Researcher: Which surface of the target does this binder cover?

Modeller: The target is a bacterial thioesterase superfamily protein, and the 90-residue minibinder lies mainly along a stretch of beta strand that offers backbone hydrogen bonds and a mix of hydrophobic and polar side chains. Every structure and outcome here is a computed prediction, and no binding has been measured.

Researcher: The target sequence is: MRSIPKLNLNEFPYITHDKLRYGDTDKQGHVNNAVFTTFYETGRVEIVYEPKHHILNENCSFVIAHIEMNFIAEIHWPGKLEIGTGITKIGNSSVTFLQSLYQDGKLVSTSESVLVQVNNDTKKSEALSEDSKNRLEKYMMNR

The starting binder is: SDDILAKLSKNSFSLSFIMGELISQISEGSLEEMKEQLAAKAEEFFDKNPDYKPMLNPEMQYEAMASYYLDLGEENGLSLEETAEFAKNF

A model of the two together, with the target as the first chain:
């Protein structure tokens, strides 16, 4: 298992949140892997799919090519999660994210993931525009 | 497939470990043939194990995942077996 750094929420260049739903928990109050994936997705899509950011090429989508997650502490309903998101690498057609989840100031999960831009018609990876790469720079970790 | 789940940690989710295990199940061939095999293996695995799916609705997901790991092996000059071990220990 690759080591993912444990950071404070305020070290992330992009911070958002999402609300736990009662249905996200099992009868013991625990949250399964799929729910963690959904929270992390919120952080990424607010960067790369937000229309005002103009990241996505015409007729393209982002798909996940890689993800690692660590489950550090239990998440409890009711409540919300704070989501820290930053970029560690901007590739030719890919973006590598570093993310963490917090509940009530406590680190509950860390992740690393890779999104790849693909053309919806050709189904092949498609290079990020130079403008998109420049716009993504504000979300780089180490600022 | 059930053997892969038995090896997973309760405290982490590692797509690279799952993909490395699946790479051990494909036959050597051209890079494109290996990508097709791996994408099919991944689709079969995650269809049987939906709670472990890395995204909710990725139409092109399995091709992208297969390409990512096999391209990493190719870029590093690894054999198929070495690529599987690289992914498992990523």

What happens when binder Phe13 goes to Leu?

Modeller: The predicted effect is strongly negative. Phe13, on the binder's short strand, rests against target Ile67, Met69 and Phe71 and pairs its backbone with Met69. Leucine keeps no lasting contact, which suggests that this hydrophobic patch needs the broad ring to hold the strand in place.

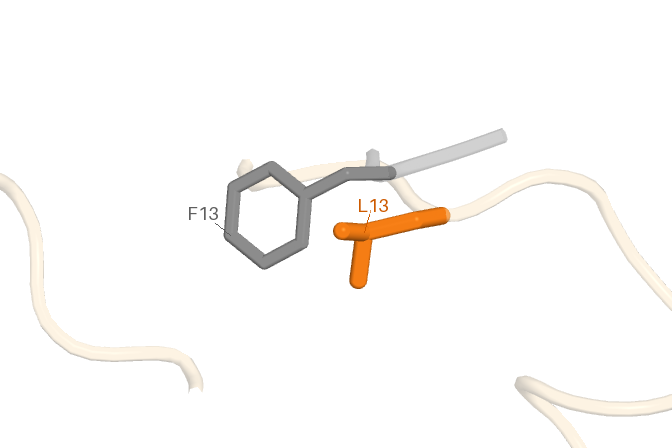
Phe13 to Leu, with the old binder laid onto the new pose, the old side chain gray and the new one orange; target residues, blue elsewhere, are too distant to draw. Each close-up shows one of several predicted models, with close polar atoms joined by dashes; the discussion ignores those that don't recur across predictions.

Researcher: And Phe17 to Leu, in the binder's second helix?

Modeller: Its predicted effect is positive, making this the best design so far. Neither residue touches the target consistently, so the contacts do not explain the gain.

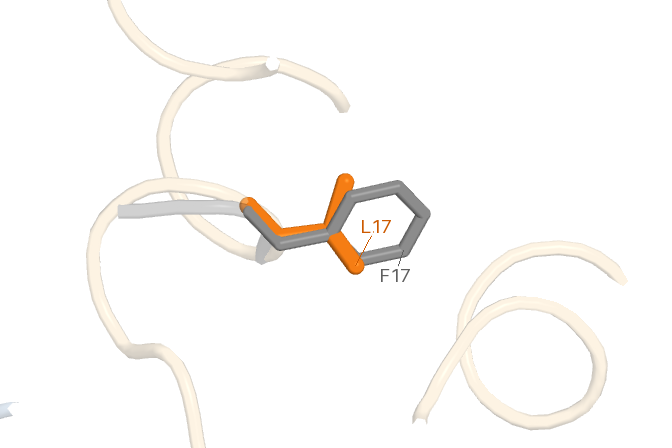
Phe17 to Leu, with no target residue near enough to draw.

Researcher: With Leu17 kept, what about Ser12 to Met together with Ala64 to Gly?

Modeller: The pair has a negative predicted effect and is dropped. On the binder's strand, Met12 lies against target Met1 and Glu68, where serine makes only glancing contacts. In the fifth helix, Gly64 gives up most of alanine's contact with target Val63. Binder Ser14 and Ser16 also lose their hydrogen bonds to target Glu68. Either substitution could be responsible.

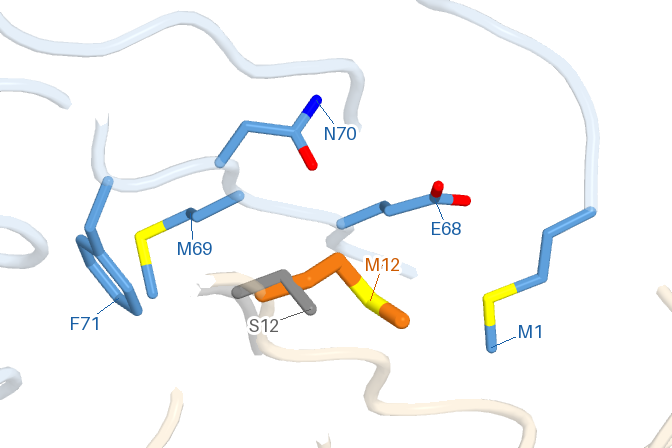
Ser12 to Met, beside target Met1, Glu68, Met69, Asn70 and Phe71.

Researcher: How does Leu15 to Ser fare, at the start of the second helix?

Modeller: The predicted effect is neutral, so leucine stays. Leu15 sits against target His66 and Ile67 and pairs with the Ile67 backbone. Serine loses the His66 contact but keeps the pairing and adds a hydrogen bond to that same backbone, which may make up for its smaller surface.

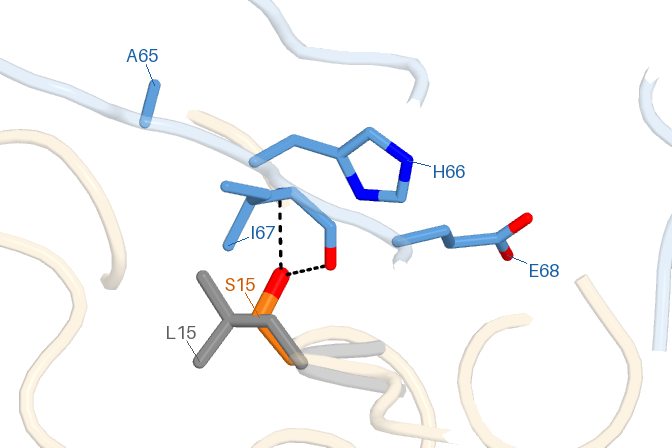
Leu15 to Ser, with target Ala65 through Glu68.

Researcher: What does Met60 to Trp do in the binder's loop?

Modeller: It is negative in the prediction and is not kept. Tryptophan retains methionine's contacts with target Val63, Val118 and Lys123 and also reaches Asn120. However, binder Ser14 and Ser16 let go of target Glu68, and binder Gln61 comes off target Ile64. Making room for the large ring may cost more than it adds.

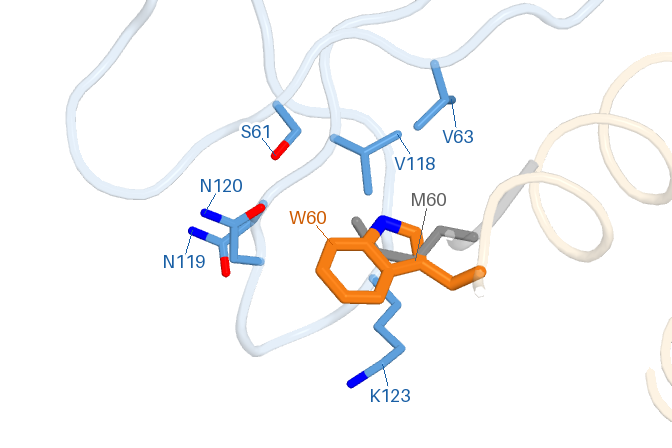
Met60 to Trp, near target Val63, Val118, Asn120 and Lys123.

Researcher: Suppose Leu15 to Thr is combined with Pro54 to Ala.

Modeller: Together they have a neutral predicted effect, and neither is carried forward. Thr15 trades leucine's packing for an extra hydrogen bond to the backbone of target Ile67. In the fourth helix, Pro54 leans on target Ile64, whereas Ala54 only grazes Ala34 and Thr37. The binder shifts, moving its Met55 from target Ile64 to Met69 and Phe71, so gains and losses may cancel.

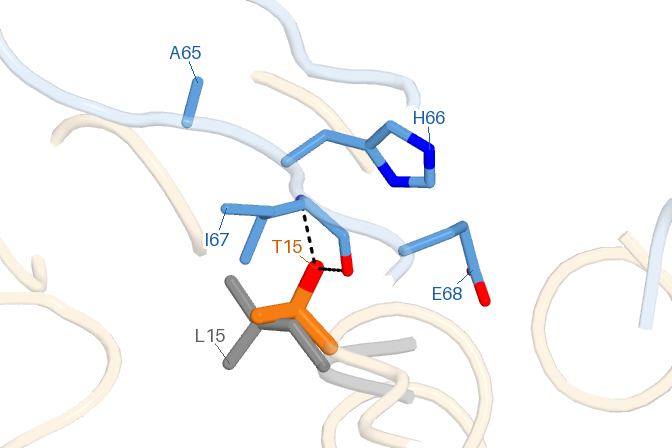
Leu15 to Thr, alongside target Ala65 through Glu68.

Researcher: And Leu15 to Val?

Modeller: Here the predicted effect is strongly negative. Valine keeps the packing and backbone pairing with target Ile67 but misses His66, and the bonds from binder Ser14 and Ser16 to target Glu68 disappear. Valine resembles threonine in shape, so a short side chain may need a hydroxyl here, although threonine appears only alongside another substitution.

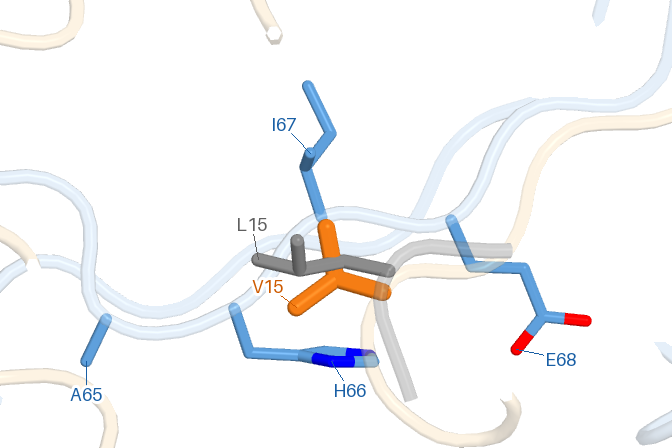
Leu15 to Val, facing target Ala65 through Glu68.

Researcher: What comes of Asn57 to Gly, in the loop after the fourth helix?

Modeller: The predicted effect is positive, and Gly57 joins the best design so far. Asparagine has no stable target contact, and glycine merely brushes Thr37. The larger change is nearby: binder Met55 leaves target Ile64, settles against Asn33 and Ala34, and hydrogen bonds through its backbone to Thr37. Binder Met60 releases target Val118 and Lys123. Glycine's backbone freedom probably allows this rearrangement.

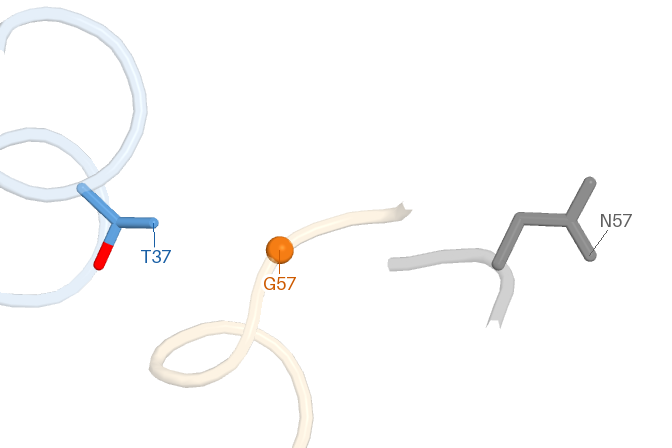
Asn57 to Gly near target Thr37, with the old binder laid onto the new pose.

Researcher: From there, how do Lys10 to Arg and Ala64 to Leu do together?

Modeller: Their predicted effect is negative, so both are left out. Binder residue 10, in a loop, skims target Asn33 and Phe71 either way. Leu64 replaces alanine's light contacts with packing against target Val63, Val116 and Val118. That looks favorable, so the contacts leave the decline unexplained, and neither substitution can be singled out.

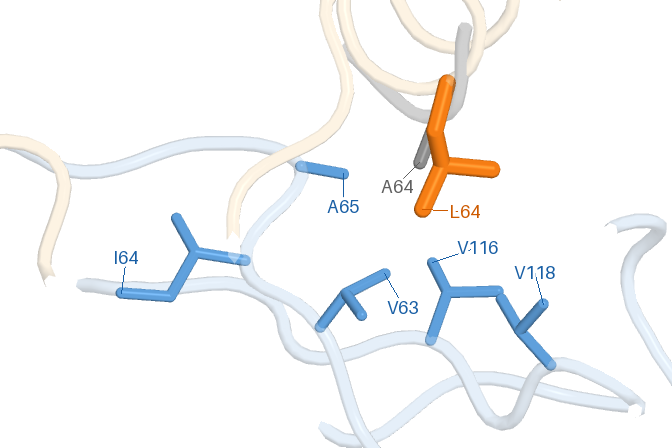
Ala64 to Leu, among target Val63, Ile64, Ala65, Val116 and Val118.

Researcher: What does Leu15 to Ser do now that Gly57 is present?

Modeller: It is again neutral in the prediction, and Leu15 remains. Serine gives up packing against target His66 and a backbone hydrogen bond to Glu68, but its hydroxyl bonds to His66 and the Ile67 backbone. Polar contacts seem able to stand in for leucine's hydrophobic ones.

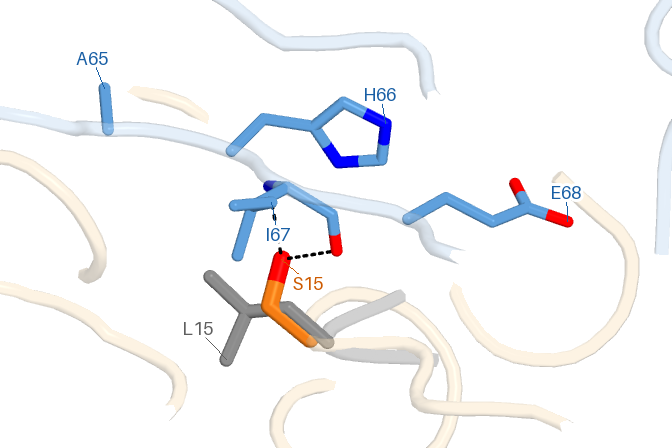
Leu15 to Ser, next to target Ala65 through Glu68.

Researcher: And Met60 to Ala?

Modeller: This round has a neutral predicted effect, so methionine stays. In the rearranged loop, either residue makes only faint contact with target Ile64, and there is presumably little to lose by shortening it.

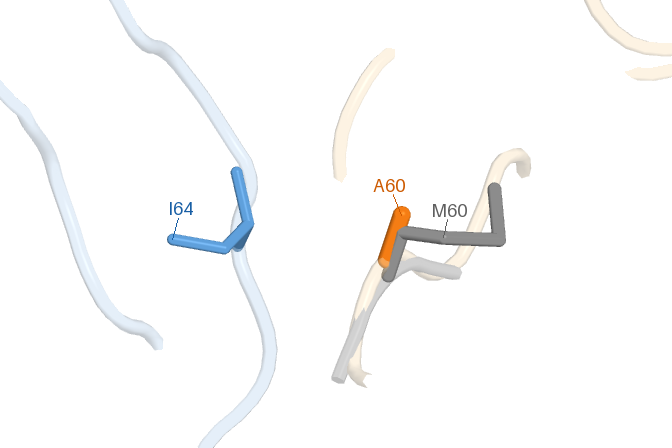
Met60 to Ala, beside target Ile64.

Researcher: What about Ser16 to Thr, in the second helix?

Modeller: The predicted effect is sharply negative. Threonine preserves serine's side-chain and backbone hydrogen bonds to target Glu68 and adds contact with His66, so no lost contact accounts for it. The branched side chain might strain this part of the helix, but that is conjecture.

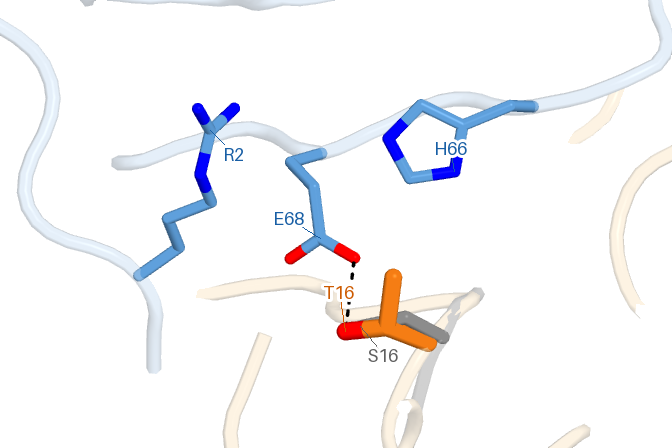
Ser16 to Thr, with target Arg2, His66 and Glu68.

Researcher: How does Leu15 to Phe compare?

Modeller: It has a large negative predicted effect. The ring reaches target Ile64 as well as His66 and Ile67, but the binder moves, and its residues 14, 15 and 16 all lose their hydrogen bonds to target Glu68. The extra bulk seems to pry this segment away from its polar partner.

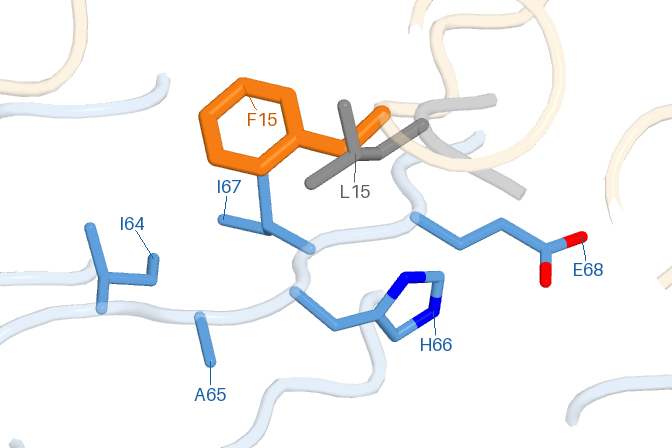
Leu15 to Phe, along target Ile64 through Glu68.

Researcher: What if Pro54 to Ala comes with Glu59 to Tyr?

Modeller: The predicted effect is positive, and both enter the best design so far. Binder Glu59, in the loop, puts a negative charge close to target Glu41. Tyrosine lies against Glu41 instead and keeps the backbone pairing with target Ile64. Binder residue 54 only grazes target Ala34 and Thr37, before and after. Relief of charge repulsion is a plausible cause, though no round tests Tyr59 alone.

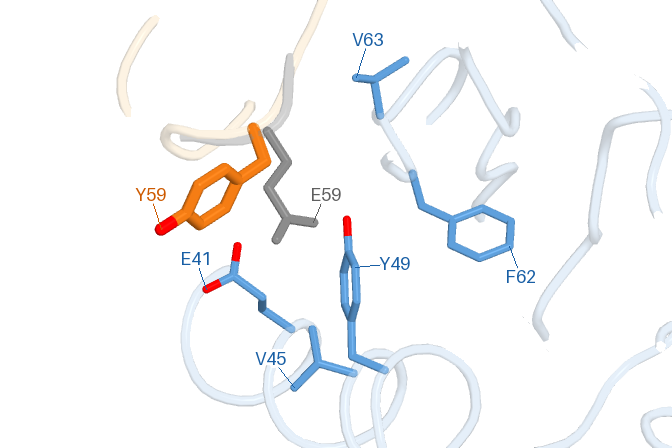
Glu59 to Tyr, near target Glu41, Val45, Tyr49, Phe62 and Val63.

Researcher: On that design, what does Leu15 to Tyr give?

Modeller: A strongly negative predicted effect. Tyrosine adds target Ala65 to leucine's contacts with His66 and Ile67, but loses the backbone hydrogen bond to Glu68. As with phenylalanine, an aromatic ring appears too large for this position.

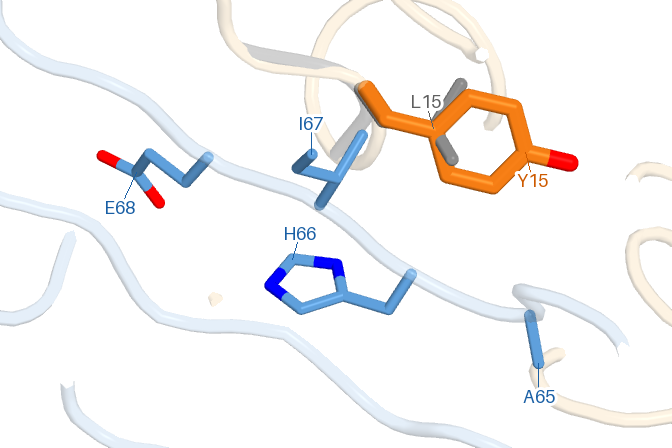
Leu15 to Tyr, with target Ala65 through Glu68.

Researcher: And Tyr68 to Phe, in the binder's fifth helix?

Modeller: The predicted effect is neutral, and tyrosine is retained. Both rings cover target Ala65, His66 and Val114, suggesting that the hydroxyl contributes little.

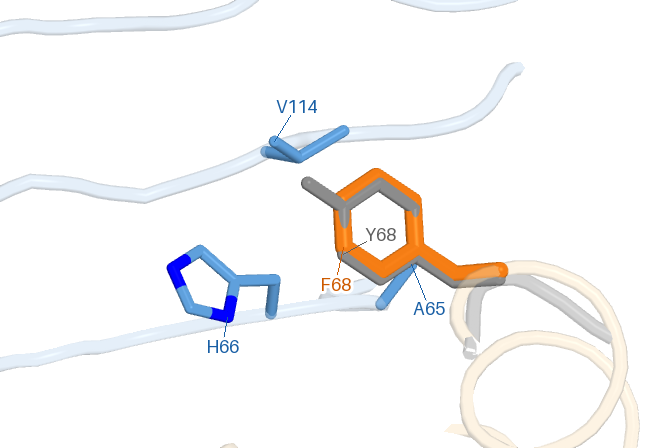
Tyr68 to Phe, against target Ala65, His66 and Val114.

Researcher: What happens with Ala54 to Glu?

Modeller: That is neutral in the prediction too, so alanine stays. Glutamate rests more fully on target Ala34, which alanine only skims along with Thr37, but the added contact brings no evident benefit.

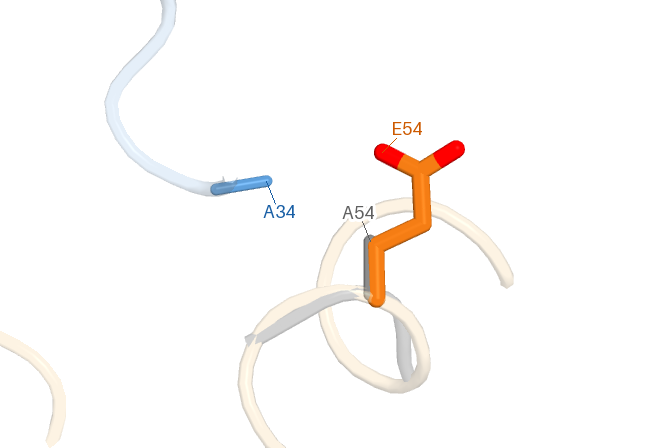
Ala54 to Glu, beside target Ala34.

Researcher: Which design comes out best overall?

Modeller: The one carrying Phe17 to Leu, Pro54 to Ala, Asn57 to Gly and Glu59 to Tyr. It ranks far above the start, and its interface is predicted with confidence.

Its sequence is: SDDILAKLSKNSFSLSLIMGELISQISEGSLEEMKEQLAAKAEEFFDKNPDYKAMLGPYMQYEAMASYYLDLGEENGLSLEETAEFAKNF

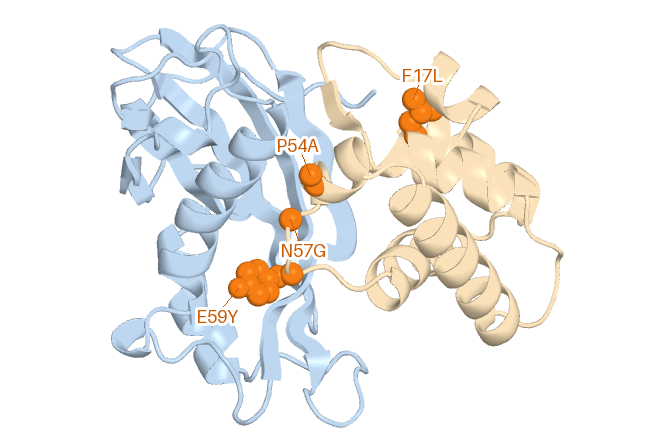
The final complex, with the target pale blue, the binder pale orange and the side chains that differ from the start as orange spheres.

Researcher: What does this target want from a binder, then?

Modeller: The predictions favor backbone pairing from binder Asn11, Phe13 and Leu15 to target Phe71, Met69 and Ile67. Along that binder segment they favor an aromatic ring at 13 and serines at 14 and 16 that hydrogen bond to target Glu68. Position 15 suits leucine or a small side chain with a hydroxyl.

Further along, they favor a flexible glycine at binder position 57, with Met55 lying against target Asn33, Ala34, Met69 and Phe71. An uncharged tyrosine at 59 beside target Glu41 is favored too, at least together with Ala54. Either tyrosine or phenylalanine serves at binder position 68, which joins Tyr69 and Phe90 around target His66, and position 54 is tolerant.

The changes to avoid in the binder, by these predictions, are leucine at 13, valine or an aromatic ring at 15, threonine at 16 and tryptophan at 60. A negative charge next to target Glu41 is probably unfavorable as well, as is extra packing that comes at the expense of the hydrogen bonds to target Glu68.